# A minibinder on the Pseudoalteromonas head decoration protein

The binder covers a patch of beta strands on the head decoration protein from Pseudoalteromonas, along with neighbouring loops and a short helix near the N terminus. Exposed hydrophobic side chains lie there among polar and charged ones. All structures and binding outcomes here are computed predictions, with no experimental measurement behind them.

Target: MEQLIHEQLTAGDRPLTQNTGTFETSQTLPKLTPLGRVTATGNLKKWEPAANDGTQFAKFLTVGTVDTATGAKAAPYYDGGHFNTDLINWPAGATDAQKLGAFDGTPIAIGKVLE

Starting binder: SPSTIPIQINIFKDDDGKDPDTYEVIITPNTKPNKTPTTVDPDVKKKLTPEIIKKIVEKTKEELKRQGIPAEGKTFEELQNVPIPANQVFIFKI

Predicted complex (target, then binder):
């Protein structure tokens, strides 16, 4: 018996693109977590709309789980594609308006999978 | 229609944390300029035995077959040349 429902991560035809970067320490990030880049270091952190270090701008999504509790590590991230917004691990407290506009101006688009 | 790109196999810790010997495998289009078609979480790397890699290959072929993409008889290295649509991702646990 298959309990798995195969959910489509993507919501359109845009090619998925990815890169590898250094994730700052002290993070536990599930897959498809929005990310910003720290301006001073170029390292990756969870998107935080109220930040002032560059990570207030959502730019990327995690590919899979990234756990840096014991130290910074390199991990892949998506930097382009069209993703199903329902599968994105949005930060707690993000408003619908913040989610809608989060990736504006980036190679990432969000949307819903039509049924 | 989306173009096709060879696969990249990405190996992570299981995100639900309930079984320490379970890994999440995420197959993406390999869009990197280099020829390194596999990424592995450093915390998982020591645990990847030949038996686990063989199981990953078998599950990758099984998932590709479910999607209508033939990969029968391919080795781990040969899977690097299997094209998938550039807008698709496949996920399984092992």
């Amino acid at each position: 018996m298959e309990q798995l429902i195969h959910e489509q991560l993507t919501a359109g035809d845009r090619p998925l693109t990815q890169n590898t970067g250094t994730f700052e320490t002290s993070q536990t990030l599930p897959k498809l977590t929005p990310l910003g880049r720290v301006t001073a270091t170029g390292n990756l952190k969870k998107w935080e709309p109220a930040a002032n270090d560059g990570t207030q701008f959502a730019k990327f999504l995690t590919v899979g789980t990234v756990d840096t509790a014991t130290g910074a590590k390199a991990a892949p991230y998506y930097d382009g594609g069209h993703f199903n917004t329902d599968l994105i691990n949005w930060p707690a407290g993000a408003t619908d308006a913040q989610k809608l506009g989060a990736f504006d101006g980036t190679p990432i688009a969000i949307g819903k999978v039509l049924e | 229609s989306p173009s096709t790109i060879p696969i990249q196999i990405n190996i992570f810790k299981d995100d639900d944390g309930k079984d320490p010997d379970t890994y999440e495998v995420i197959i993406t289009p390999n869009t990197k300029p280099n020829k390194t078609p596999t990424t592995v979480d450093p915390d998982v790397k020591k645990k990847l035995t030949p038996e686990i890699i063989k199981k990953i290959v078998e599950k990758t072929k099984e998932e590709l077959k479910r999607q209508g993409i033939p990969a029968e008889g391919k080795t781990f290295e040969e899977l690097q040349n299997v094209p998938i649509p550039a807008n698709q991702v496949f996920i399984f646990k092992i």

Each step makes one or two swaps in the best binder so far, which we call the reference.

## The charged rim and the N-terminal loop

Step 1 swaps D to N at position 43 and N to S at position 87. The variant's predicted grip is far looser than before. In the binder's first helix, neutral N43 gives up the salt bridge to target K73. The shorter loop residue S87 keeps its contacts with target T10 and D13 but loses the hydrogen bond to the G12 backbone. Either loss could matter.

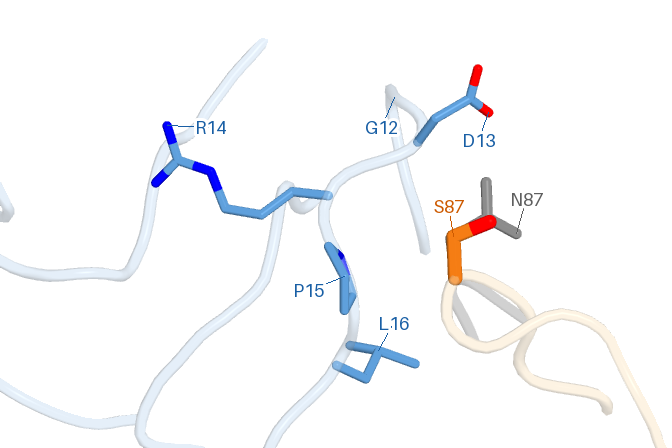
N to S at position 87, with the old side chain gray, the new one orange, and target G12 through L16 blue. Here and below, any dashes link polar atoms that lie close in one sampled model; some don't hold up in repeat predictions, and the text doesn't count them.

Step 2 swaps P to G at position 2 and E to F at position 24. Predicted affinity sinks far below the reference. Binder P2 normally rests on target D13, while E24 in the second strand pairs with target K31. The variant has no reliable placement, so we can only suspect the missing charge or a floppier terminus.

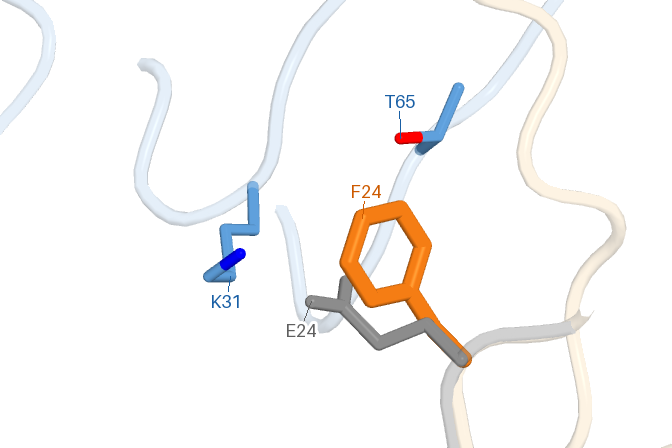
E to F at position 24, overlaid on the earlier design's pose, beside target K31 and T65.

## The strand face and its borders

Step 3 swaps I to V at position 26 and D to T at position 43. Computed affinity for the target decreases sharply. V26, in the binder's second strand, still touches target V63 with a smaller side chain, while T43 has no lasting partner. As in step 1, the bridge to target K73 goes, which is suggestive, though neither step isolates it.

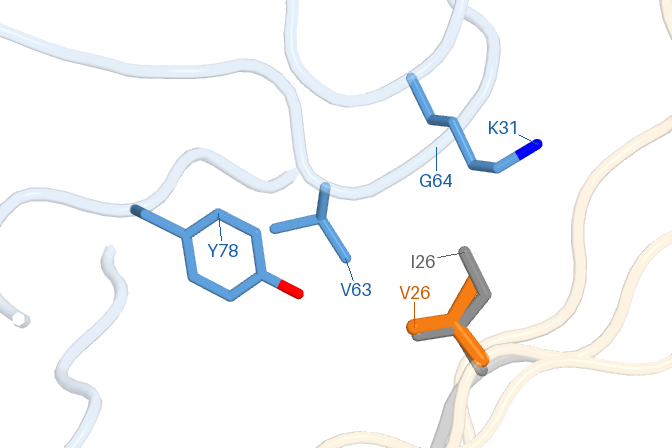
I to V at position 26, among target K31, V63, G64 and Y78.

Step 4 swaps N to I at position 10, and the modelled grip is much looser. N10, in the binder's first strand, only grazes target Q18 and P76, yet with isoleucine there is no convincing bound arrangement. Such light contacts do not explain so large an effect.

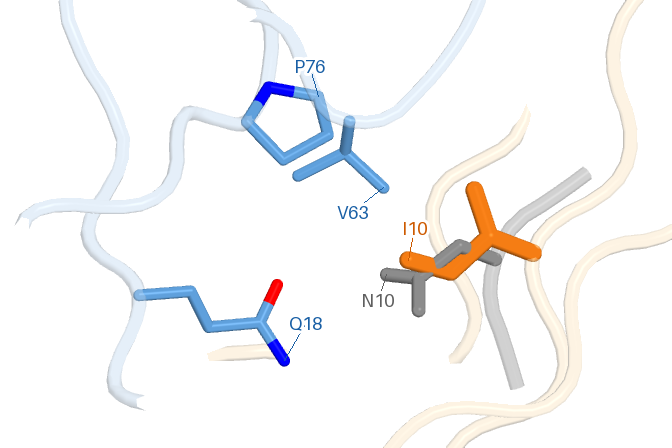
N to I at position 10, near target Q18, V63 and P76.

Step 5 swaps F to Q at position 12 and N to D at position 87. Affinity is expected to fall far below the reference. The binding mode becomes uncertain. Glutamine removes the ring covering target V63, G64 and P76, and aspartate puts a negative charge where the binder meets target D13. Both are plausible costs.

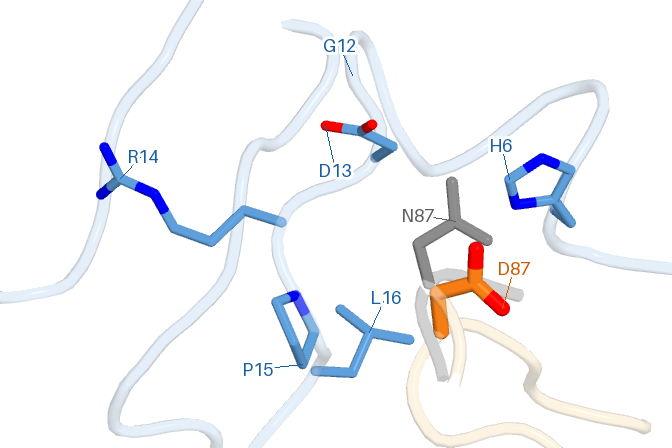
N to D at position 87, with target H6 and the loop from G12 to L16.

Step 6 swaps N to V at position 10. Against the reference, predicted affinity decreases steeply. The asparagine's glancing contact with target Q18 and P76 again gives way to an unresolved complex. Valine and isoleucine usually suit strands, so the trouble may be their branched shape or lack of polarity.

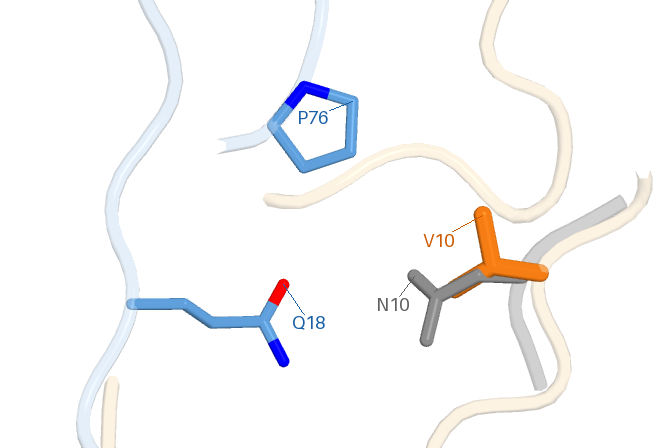
N to V at position 10, beside target Q18 and P76.

## Around target K31 and T65

Step 7 swaps E to R at position 24 and D to L at position 41. The predicted hold on the target is far weaker. The original acids pair with target K31 and K73, respectively, and the variant cannot be placed with confidence. Arginine would face a like charge and leucine cannot form a salt bridge, so poorer charge matching is a reasonable reading.

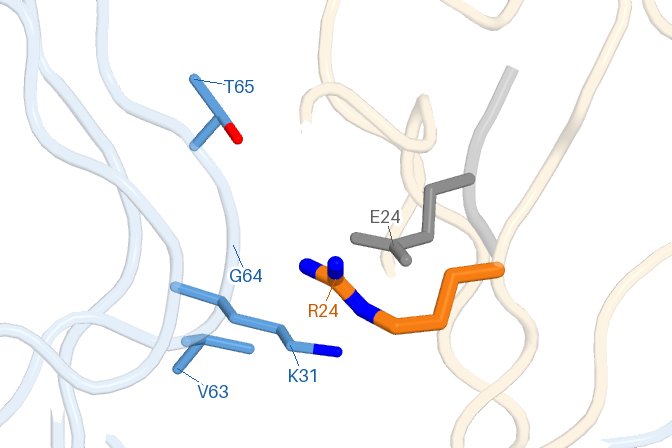
E to R at position 24, near target K31, V63, G64 and T65.

Step 8 swaps D to L at position 15. Modelled affinity stays about level with the reference. This binder loop trades its salt bridge to target K31 for packing against target T28, P30 and T65. The new contacts seem to offset the lost one, and the starting design remains the reference.

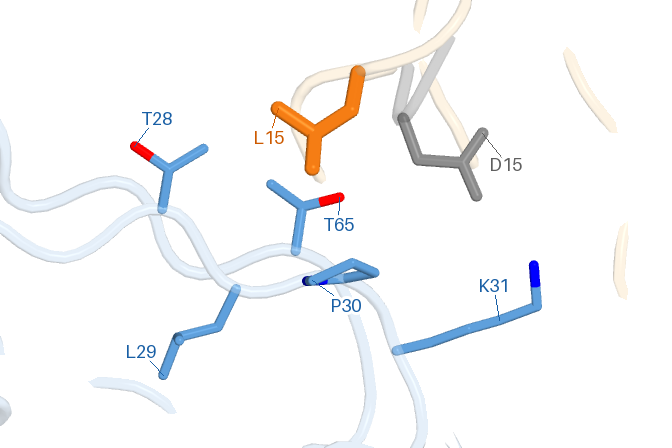
D to L at position 15, with target T28, L29, P30, K31 and T65.

Step 9 swaps S to Y at position 3 and K to P at position 13. Predicted affinity increases, and both swaps are carried forward. Where serine has no steady contact, the binder's Y3 lies against target P15, a common pairing of aromatic and proline rings. Binder P13 loses the lysine's bridge to target D67 and merely brushes T65. The gain could come from the new packing, a stiffer backbone, or both.

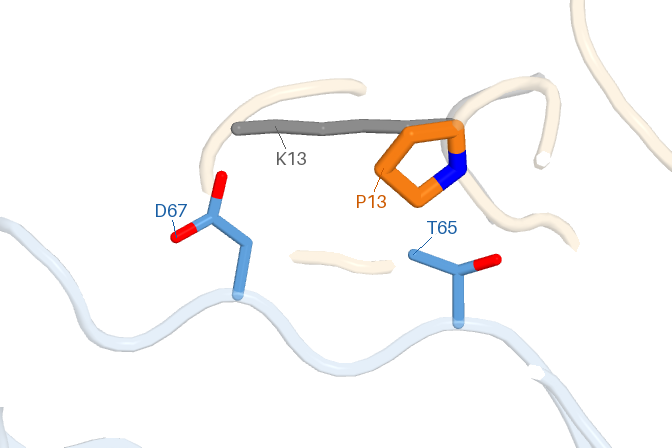
K to P at position 13, beside target T65 and D67.

Step 10 swaps D to P at position 15 and K to Q at position 35. The computed grip is tighter than before, so this becomes the reference. Binder P15 drops the bridge to target K31 and skims T65, while loop residue Q35 settles against target Q18, where the lysine has no stable contact. Binder N10 now hydrogen bonds to Q18 too, and binder K32 pairs with target D79. A better fit around Q18 may be responsible, but the swaps cannot be separated.

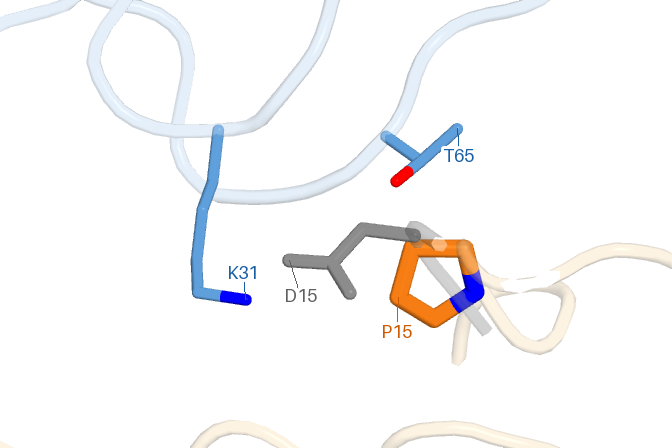
D to P at position 15, near target K31 and T65.

## The hydrophobic surface at target V63, L9 and L16

Step 11 swaps P to R at position 13 and I to F at position 26. Predicted affinity drops far below the reference. Binder R13 restores the bridge to target D67, and F26 spreads beyond target V63 onto K31 and G64. However, binder T28 loses its packing against target Y78, and binder Q8 against target Q18. The larger ring may displace its neighbours, or the proline's restraint may be missed.

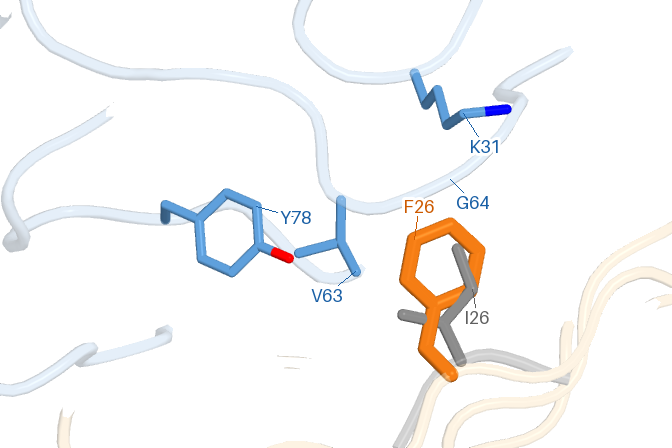
I to F at position 26, among target K31, V63, G64 and Y78.

Step 12 swaps P to V at position 2 and V to Q at position 89. Modelled affinity decreases greatly. Both binder loop positions keep their partners, target D13 and L9 respectively, and Q89 adds a hydrogen bond to target Y78. Holding an amide against leucine may cost more than that bond returns. Binder T31 also loses its packing against target L16.

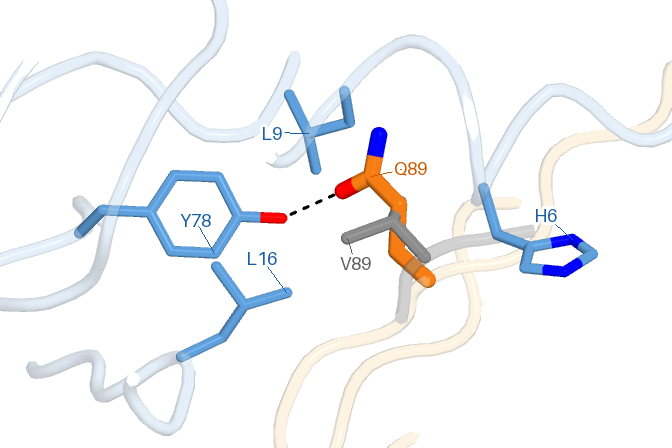
V to Q at position 89, with target H6, L9, L16 and Y78.

Step 13 swaps P to S at position 29 and I to S at position 91. The predicted grip loosens, though less drastically than in the previous step. Binder S29 replaces packing against target L16 with a hydrogen bond to its backbone. S91, in the fifth strand, leaves target L9 and K31 and scarcely reaches I5. Both swaps strip away nonpolar contact, which likely accounts for the decline.

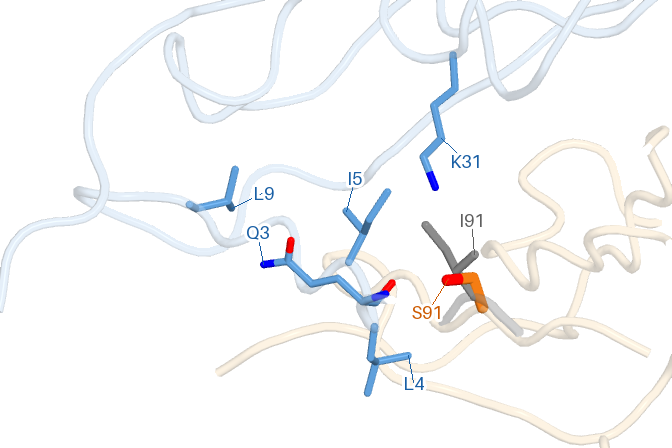
I to S at position 91, near target I5, L9 and K31.

## The first strand, over target Q18 and P76

Step 14 swaps Q to I at position 8. Affinity is predicted to rise above the reference, and the swap is kept. Isoleucine gives up the hydrogen bond to target Q18 but stays against it, and binder K32 gains a bond to the Q18 backbone. This swap stands alone, so it earns the credit, perhaps because a beta-branched residue steadies the strand while preserving the packing.

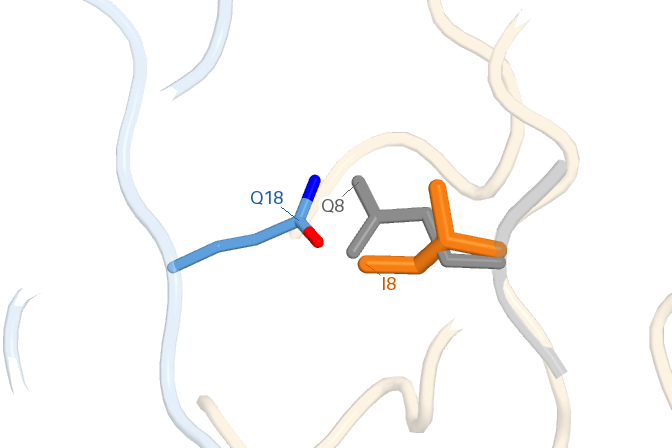
Q to I at position 8, beside target Q18.

Step 15 swaps N to H at position 10. Computed affinity decreases sharply. Histidine keeps the hydrogen bond to target Q18 and adds contact with V63 and P76, but binder K32 loses its hold on Q18. Taken with the isoleucine and valine results, this suggests the site needs asparagine's compact shape as well as its polarity.

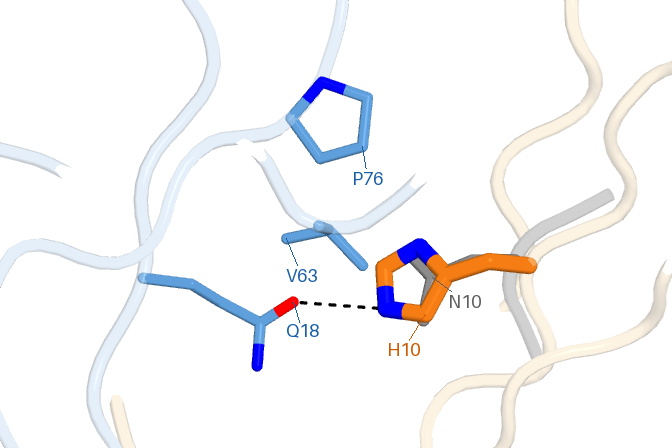
N to H at position 10, near target Q18, V63 and P76.

Step 16 swaps F to Y at position 12 and P to A at position 15. The modelled grip is far looser. Binder Y12 still covers target V63 and G64 but loses P76, while A15, like the proline, hardly meets the target. Binder I8 and N10 lose their links to target Q18, and D41 its bridge to target K73. The added hydroxyl or a freer loop may shift the whole strand.

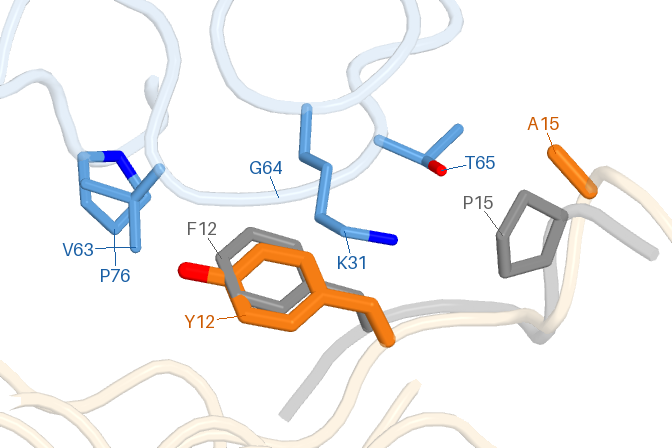
F to Y at position 12 and P to A at position 15, with target K31, V63, G64, T65 and P76.

## The second strand, over target L16 and V63

Step 17 swaps P to F at position 29 and R to A at position 66. Expected affinity sinks far below the reference. Despite its size, binder F29 only grazes target L16, where proline sits snugly. A66, in the second helix, loses the arginine's contact with target Q3, and binder Y3 comes off target P15. Either swap could be disturbing the fit.

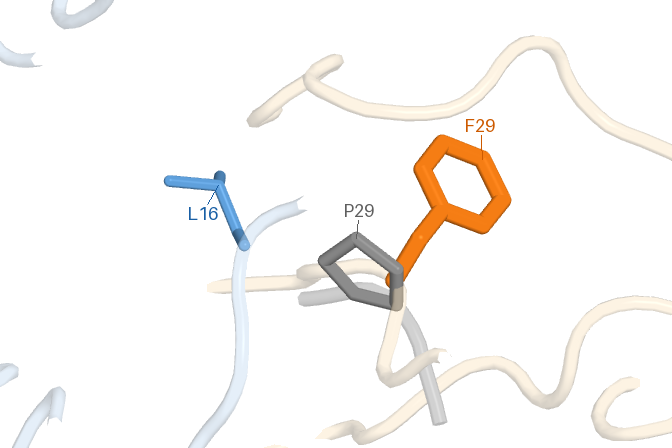
P to F at position 29, beside target L16.

Step 18 swaps I to Y at position 26. Predicted affinity decreases greatly. Tyrosine keeps the contact with target V63, bonds to its backbone and reaches G64. Meanwhile binder T28 loses target Y78, binder I91 loses target K31, and binder K32 loses its bond to the target's Q18 backbone. The Y78 loss also accompanies phenylalanine here, so an aromatic ring probably disrupts the surrounding fit.

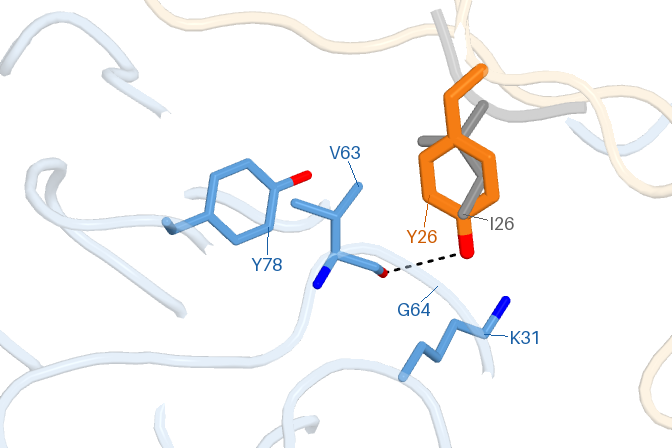
I to Y at position 26, among target K31, V63, G64 and Y78.

## The whole interface

The best design is the one from step 14, predicted to bind far better than the start. It carries S to Y at position 3, Q to I at position 8, K to P at position 13, D to P at position 15 and K to Q at position 35.

Final binder: SPYTIPIIINIFPDPDGKDPDTYEVIITPNTKPNQTPTTVDPDVKKKLTPEIIKKIVEKTKEELKRQGIPAEGKTFEELQNVPIPANQVFIFKI

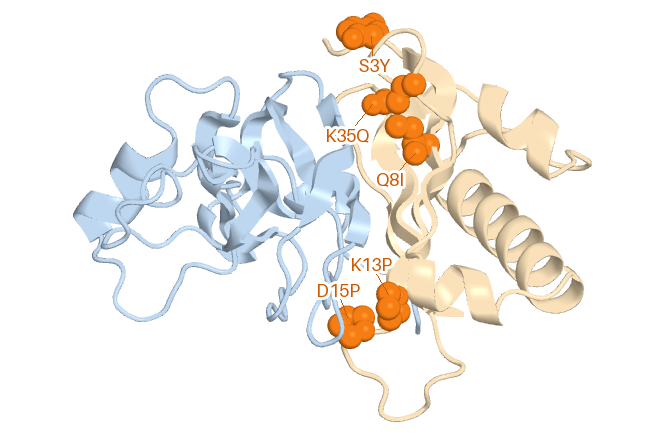
The final complex, with the target pale blue, the binder pale orange, and side chains that differ from the start as orange spheres.

The predictions favor closely fitted nonpolar side chains on the binder: F12 over target V63, G64 and P76, I26 on V63, P29 on L16, and V89 and I91 on L9. Around target Q18 they favor isoleucine at binder position 8 and asparagine at 10, accompanied by T28, K32 and Q35. At the rim, the better designs keep binder E24 opposite target K31, D41 and D43 opposite target K73, and N87 against the target loop from T10 to D13. Binder Y3, P13, P15 and Q35 arrive in pairs, so their individual worth is uncertain, as is that of any residue changed only alongside another.

The predictions argue most directly against branched hydrophobes or histidine at position 10 and tyrosine at 26. Paired swaps also caution against removing the acids at 24, 41 and 43 or making the nonpolar contacts polar, whereas the salt bridges from positions 13 and 15 appear dispensable. On this surface, an added contact tends to go with weaker predicted binding when the contacts around it come loose.